Reading a nanobody interface, one mutation at a time

The target is a bacterial putative 2'-deoxynucleoside 5'-phosphate N-hydrolase 1.

Target sequence: MDIYFAGSIRGGRDDKENYKRIIEQLKQHGTVLTEHIGSESLTSDGQTELSEQKIYQQDTDWIRQADIVIAEVTQASLGVGYELGFAEALGKRVVCLFNTESEKSLSAMIRGNDYIEVIDYQNIDQTPGILEDIFKDHS

Starting nanobody, numbered sequentially along its chain: QLQLVESGGGLVQAGGSMRLSCAASGFRFFREMGWHRQAPGKQRELVAKIVGLFIDYDDSVKGRFTISRDNTKNTVYLQMNSLKVEDTAVYYCAATRKQKGVSTTYWGQGTQVTVSS

Folding the sequences together gives this model.
Amino acid sequence: MDIYFAGSIRGGRDDKENYKRIIEQLKQHGTVLTEHIGSESLTSDGQTELSEQKIYQQDTDWIRQADIVIAEVTQASLGVGYELGFAEALGKRVVCLFNTESEKSLSAMIRGNDYIEVIDYQNIDQTPGILEDIFKDHS
Amino acid sequence: QLQLVESGGGLVQAGGSMRLSCAASGFRFFREMGWHRQAPGKQRELVAKIVGLFIDYDDSVKGRFTISRDNTKNTVYLQMNSLKVEDTAVYYCAATRKQKGVSTTYWGQGTQVTVSS
Repeated sequence: MDIYFAGSIRGGRDDKENYKRIIEQLKQHGTVLTEHIGSESLTSDGQTELSEQKIYQQDTDWIRQADIVIAEVTQASLGVGYELGFAEALGKRVVCLFNTESEKSLSAMIRGNDYIEVIDYQNIDQTPGILEDIFKDHS
Repeated sequence: QLQLVESGGGLVQAGGSMRLSCAASGFRFFREMGWHRQAPGKQRELVAKIVGLFIDYDDSVKGRFTISRDNTKNTVYLQMNSLKVEDTAVYYCAATRKQKGVSTTYWGQGTQVTVSS
């Protein structure tokens, strides 16, 4: 099973640590195509334009390849929002994880979308059980 | 156990409207959901299907029928307007899973739609 993980690159240190934890949990269920999220960027120098085009092409190719898209959507992100819409258009299964203890609200474009499965959680320690349940669906 | 349960069929006069529903259980997600129909003595034919944002209709129903789905209820709907006697058939719900590149289609038991003149 090929898994695309989406998470905000603009999140704080705690968000990146949570993304790493989720990615490691996902590896127990399949191949994670987007292991770079939540780790050091390769675009810290002056080659941003080439990196951006390559990131777009690679990420959209990975979404096309994926059997499922898993997103952490607590931190709002235009990039994640685009990826979710792209995945929906292709008929991919899309599952979003939202932390209700974050004092943030989830966009109506995501929570109001009957296509997207939104799973609320309160503590990152809940995500192993959540992911186990997601992948029981005959994978 | 997987089940597809159609509802909403019955008898309706020509020019009338009817809404079919199909609730799926056993899996959380189906990549494709849709409706087929089979008139007496004919082969089962596609009526409408939905995959993500893409919807496909048979030419004979375009403008009269509307398919929609609600993934939170794992349900697909067919709104049928301006019904004709020719729409008389058994309507079958179809749902397709794709897993590891393999597609599997599951079928409901069917619901009779009869359009009288």

Every structure here is computed, as is every binding outcome drawn from it, and nothing is measured.

Suppose someone claims that R to K at position 28, in the nanobody's CDR1, impairs recognition of the target. Is that true?

Prediction: Not true; recognition improves, and this design becomes the running best. R28 forms salt bridges with target E117 and D133 and contacts D137, but lies near the positive R93. K28 instead rests against target R93 and K136 and hydrogen-bonds to the backbone of D133. Elsewhere, binder R31 gains contact with target G91, while binder R97 loses a hydrogen bond to the D137 backbone. The slimmer lysine may fit this patch of mixed charges more easily.

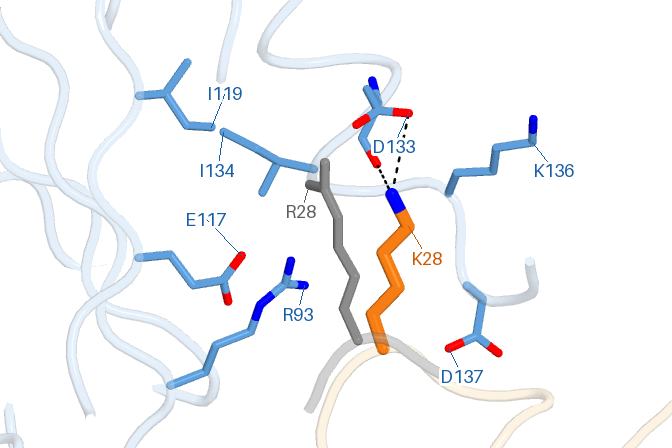
R to K at position 28, with the old side chain gray, the new one orange, and target residues including R93, E117, D133 and D137 blue. These views use one predicted model apiece and draw its polar contacts as dashes; the text counts only contacts that most of the models share.

Does the design with R to E at position 31, in CDR1, bind less well than the running best?

Prediction: No, about as well, and the running best keeps R31. Glutamate removes a positive charge beside target K92, but gives up arginine's hydrogen bond to the L90 backbone and only grazes G91. Binder D70 and N71 gain contacts with target D114, while binder F54 and K100 lose theirs with A89 and M1. The gains and losses plausibly cancel.

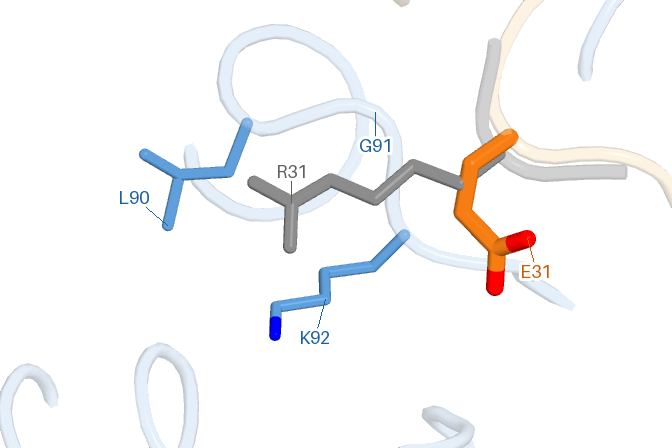
R to E at position 31, with target L90, G91 and K92.

What is your verdict on F to K at position 27, in CDR1: tighter, looser or the same binding?

Prediction: Much looser. F27 lies against target D137, and with lysine the nanobody has no reliably modelled placement. A positive charge near an aspartate sounds attractive, but the ring probably supplies packing or loop support that lysine cannot.

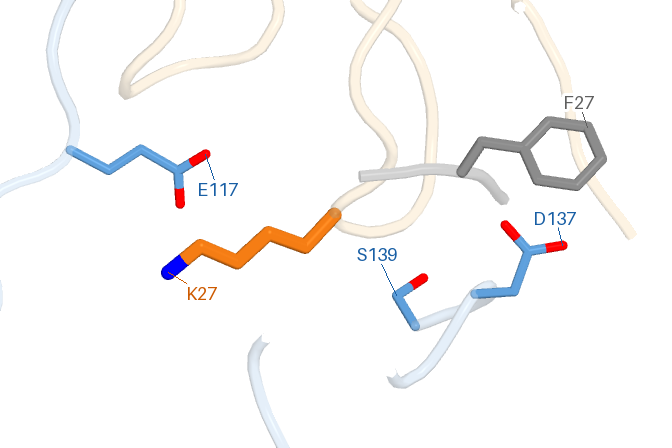
F to K at position 27, laid onto the earlier design's pose, with target E117, D137 and S139.

Does G to A at position 52, in CDR2, improve binding, or is it a liability?

Prediction: It is a serious liability. G52 just brushes target E88, A89, G91 and Y115, and the alanine design yields no trustworthy complex. There may be too little room for a methyl group, or the loop may need a backbone shape that glycine adopts more readily.

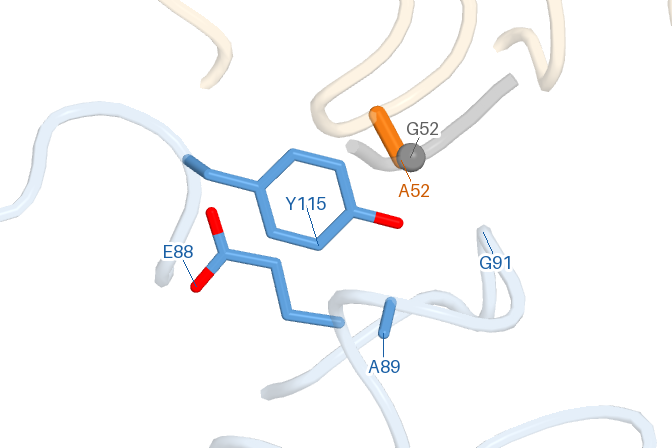
G to A at position 52, with target E88, A89, G91 and Y115.

With R to K at position 97, in CDR3, would you call the result a stronger or weaker binder?

Prediction: Weaker. R97 forms a salt bridge with target D137. Lysine keeps the charge, but the modelled complex is too uncertain to show whether it keeps the bridge, so the contacts leave this loss unexplained.

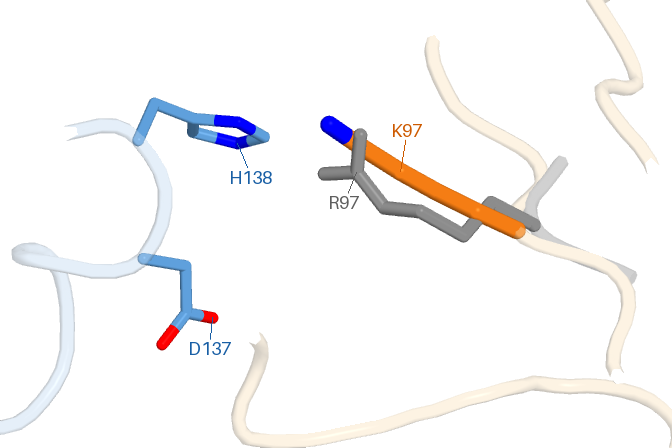
R to K at position 97, with target D137 and H138.

True or false: Q to Y at position 99, in CDR3, impairs recognition of the target?

Prediction: False; recognition improves, and Y99 joins K28 in the running best. Glutamine hardly reaches target M1 and D67, whereas tyrosine packs against both and hydrogen-bonds to the M1 backbone. The larger side chain seems to span a gap. Other contacts shift too: binder K28 engages target D137, binder N71 trades a hydrogen bond with Y115 for one with D114, and binder K100 loses its salt bridge to target D2.

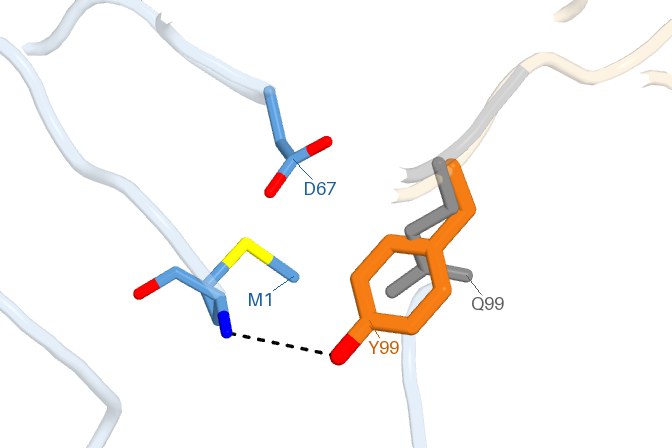
Q to Y at position 99, with target M1 and D67.

Does K to G at position 100, also in CDR3, make the nanobody bind less well than the running best?

Prediction: No, it binds better, and G100 is carried forward. Both residues hydrogen-bond to target D67 through their own backbone, so that contact needs no side chain. With glycine in place, binder Y99 also reaches target H138, perhaps because a more flexible loop lets the ring settle.

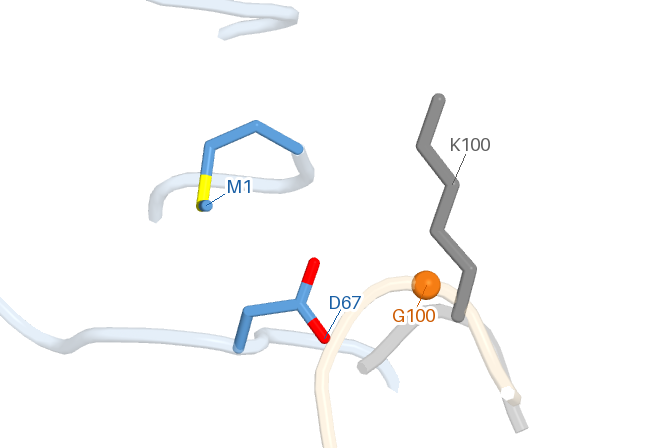
K to G at position 100, with target M1 and D67.

On this updated running best, does G to A at position 52 give tighter, looser or the same binding?

Prediction: Much looser. This time the model shows alanine pressing against target E88 and Y115, which glycine only skims, and binder R31 no longer sits close to the positive target K92. Those changes look helpful and do not explain the result. Crowding or strain in CDR2 remains a reasonable guess.

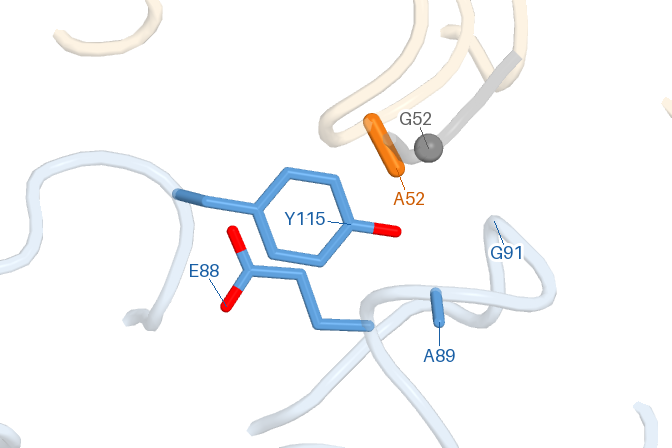
G to A at position 52, beside target E88, A89, G91 and Y115.

Is V to Y at position 51, in CDR2, an aid to binding or a liability?

Prediction: A large liability. V51 makes only glancing contact with target A89, L90 and G91, and no dependable pose emerges with tyrosine. Light contact need not mean spare room: the ring may collide with the target or distort its own loop.

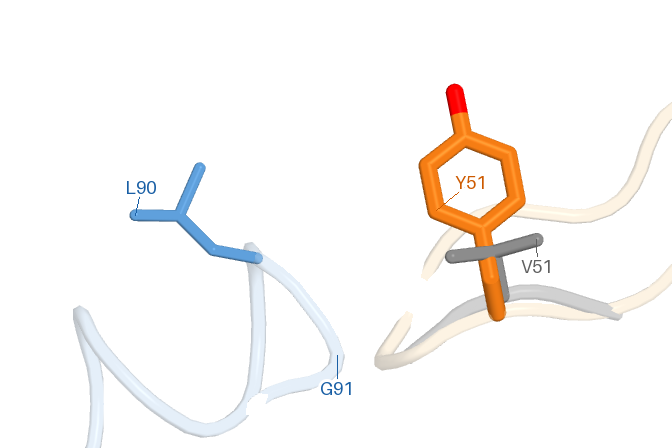
V to Y at position 51, with target L90 and G91.

If you make the mutation K to Y at position 28, is the result a stronger or weaker binder?

Prediction: Far weaker. In the running best, K28 lies against target D137 and bonds to it through the binder's backbone. The tyrosine design cannot be placed with confidence. Since arginine and lysine are both accommodated, this largely acidic patch seems to prefer a flexible, positive side chain to a rigid, neutral ring.

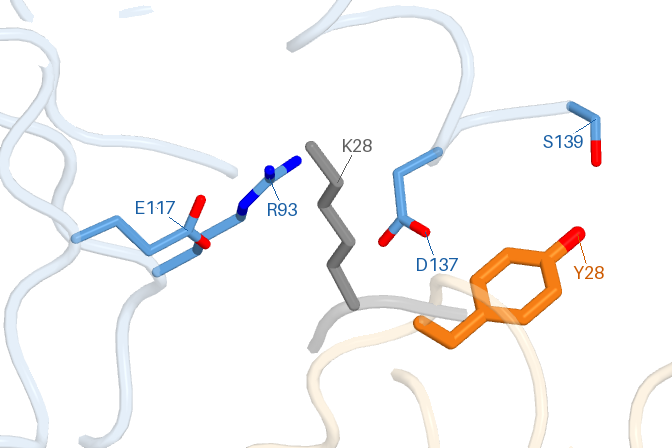
K to Y at position 28, laid onto the earlier design's pose, with target R93, E117 and D137.

Consider the statement that F to Y at position 54, in CDR2, impairs recognition. Is it true?

Prediction: True, recognition is impaired. F54 packs against A89 in a target helix, while tyrosine holds no consistent contact with the target. Binder K28 gains a hydrogen bond to the target D133 backbone, evidently too little to compensate. The added hydroxyl is probably a poor match for alanine's small, nonpolar surface.

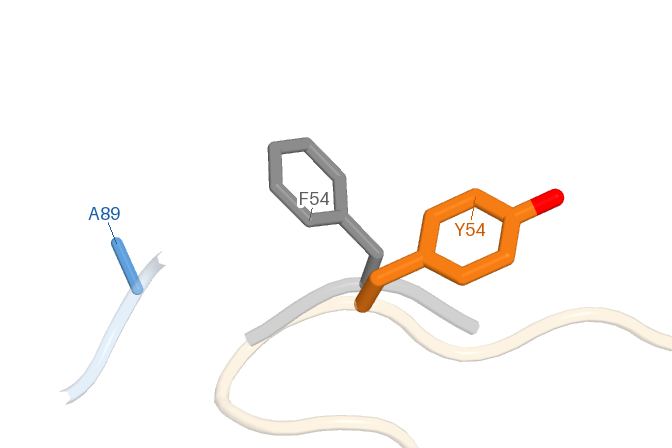
F to Y at position 54, with target A89.

Does the design with F to W at position 54 bind less well than the running best?

Prediction: Yes, far less well. Despite its size, tryptophan scarcely meets target A89, where phenylalanine packs. Hydrogen bonds from the binder's F29 backbone to target D137 and from binder N71 to target D114 also disappear, suggesting that the bulkier ring disturbs how the whole nanobody sits.

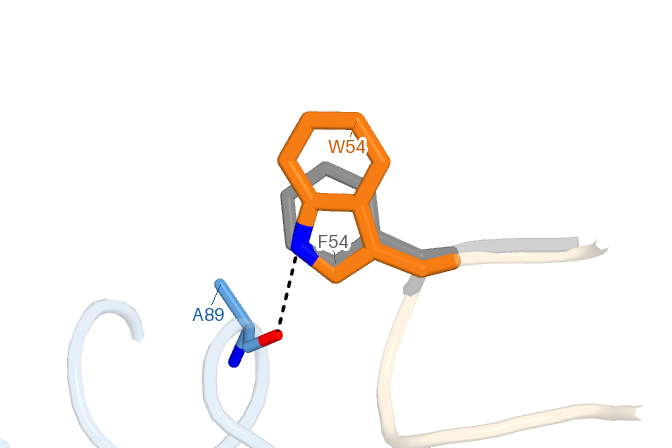
F to W at position 54, with target A89.

How do you judge F to I at position 29, in CDR1: tighter, looser or the same?

Prediction: Far looser. F29 nestles against target K92, R93 and Y115, and its backbone hydrogen-bonds to D137. Isoleucine leaves the binding arrangement uncertain. It is hydrophobic too, but its branched shape probably cannot replace a flat ring against a tyrosine and long basic side chains.

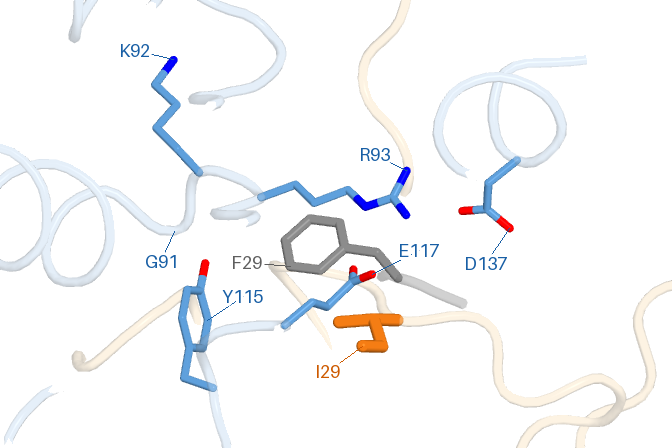
F to I at position 29, laid onto the earlier design's pose, with target K92, R93, Y115 and D137.

Does F to R at position 29 improve binding, or is it a liability?

Prediction: It is a major liability, and no convincing complex is modelled. Arginine has a flat end, but it would bring positive charge to the place where phenylalanine meets target K92 and R93. Together with the isoleucine result, this suggests that the site favors a neutral aromatic ring.

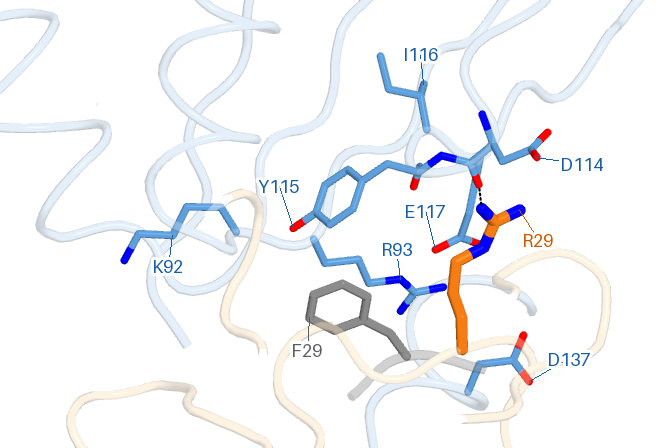
F to R at position 29, with target K92, R93, Y115, E117 and D137.

Would you expect a stronger or weaker binder from R to N at position 31?

Prediction: Stronger, and N31 enters the running best. Arginine hydrogen-bonds to the target L90 backbone while carrying its charge close to K92. Asparagine bonds to the neighboring G91 backbone without that repulsion, though binder Y99 loses its packing against target D67. Glutamate also removes the positive charge yet brings no gain, so the benefit may lie in shedding the charge while still donating a hydrogen bond.

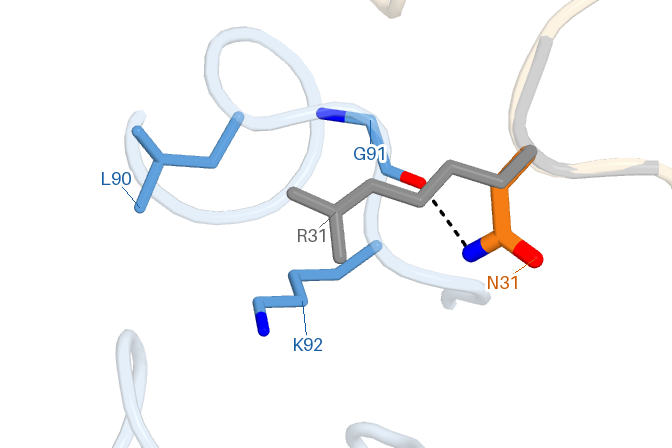
R to N at position 31, with target L90, G91 and K92.

Is it true that R to K at position 97, made on the present running best, impairs recognition?

Prediction: Not true; recognition stays about steady, and R97 is retained. Lysine preserves the salt bridge with target D137 and packs against that residue, but lacks arginine's hydrogen bond to its backbone. The same mutation is unfavorable before positions 99, 100 and 31 change, so its effect appears to depend on the surrounding design.

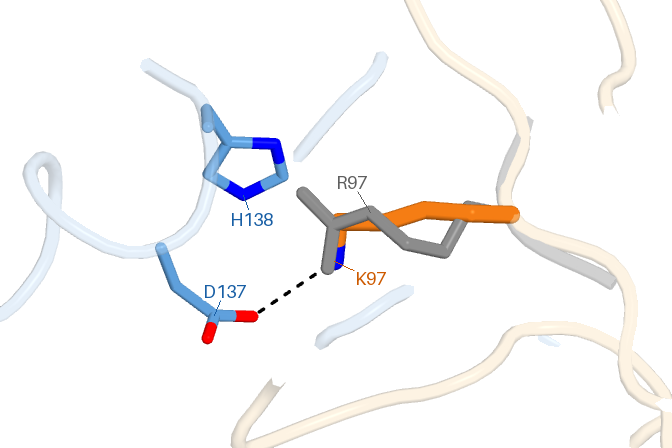
R to K at position 97, beside target D137 and H138.

Does N to P at position 31 leave the nanobody binding less well than the running best?

Prediction: Yes, much less well. N31 hydrogen-bonds to the target G91 backbone, and the proline design has no well-defined position on the target. Proline cannot donate a hydrogen bond and restricts its own backbone. Because glutamate also lacks the bond at little cost, a distorted CDR1 is the likelier cause.

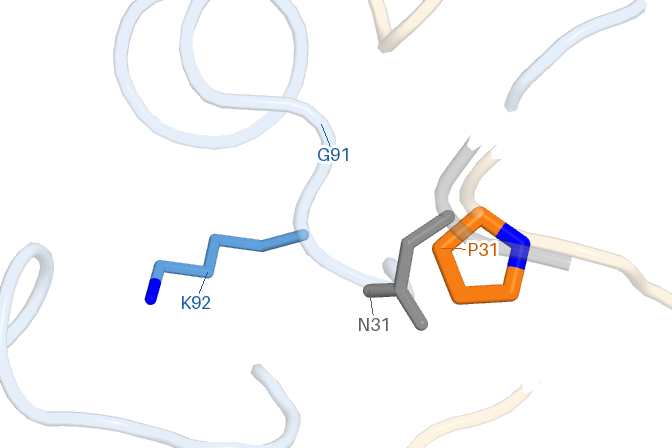
N to P at position 31, with target G91 and K92.

The best design overall combines R to K at position 28, R to N at position 31, Q to Y at position 99 and K to G at position 100. It is predicted to bind far better than the starting nanobody, with a confidently modelled interface.

Final sequence: QLQLVESGGGLVQAGGSMRLSCAASGFKFFNEMGWHRQAPGKQRELVAKIVGLFIDYDDSVKGRFTISRDNTKNTVYLQMNSLKVEDTAVYYCAATRKYGGVSTTYWGQGTQVTVSS

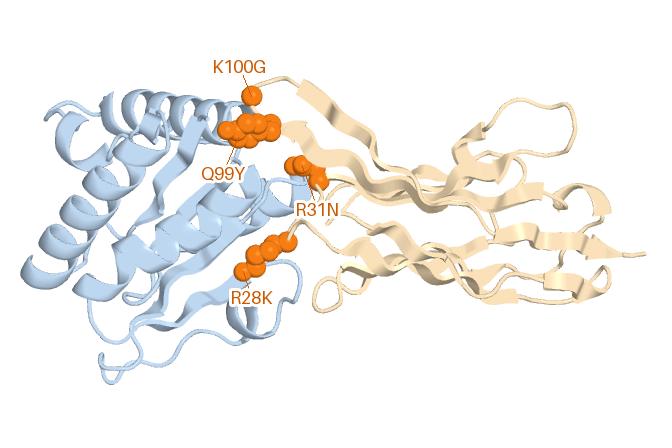
The whole final complex, with the target pale blue, the binder pale orange and the side chains that differ from the start as orange spheres.

So what does this target want from a binder? In CDR1, the predictions favor phenylalanine at position 27, against target D137, and at position 29, against target K92, R93 and Y115. Between them they favor lysine, which in the final model contacts target D137 and forms a salt bridge with E117, although R93 remains close. Position 31 does best with a neutral hydrogen-bond donor for the target G91 backbone.

In CDR2, the favored design keeps V51 and G52 small, with nonpolar L53 and F54 against the target helix bearing E88 and A89. Framework N71 and T72 meet target D114, though no mutation tests them. In CDR3, the predictions favor a positive residue at 97 for target D137, with arginine the safer choice, tyrosine at 99 against target M1 and H138, and glycine at 100, whose backbone bonds to target D67.

The predictions argue against replacing the rings at binder positions 27 and 29, putting tyrosine at 28 or proline at 31, and enlarging positions 51, 52 or 54, where even an added methyl at 52 or hydroxyl at 54 is expected to weaken binding.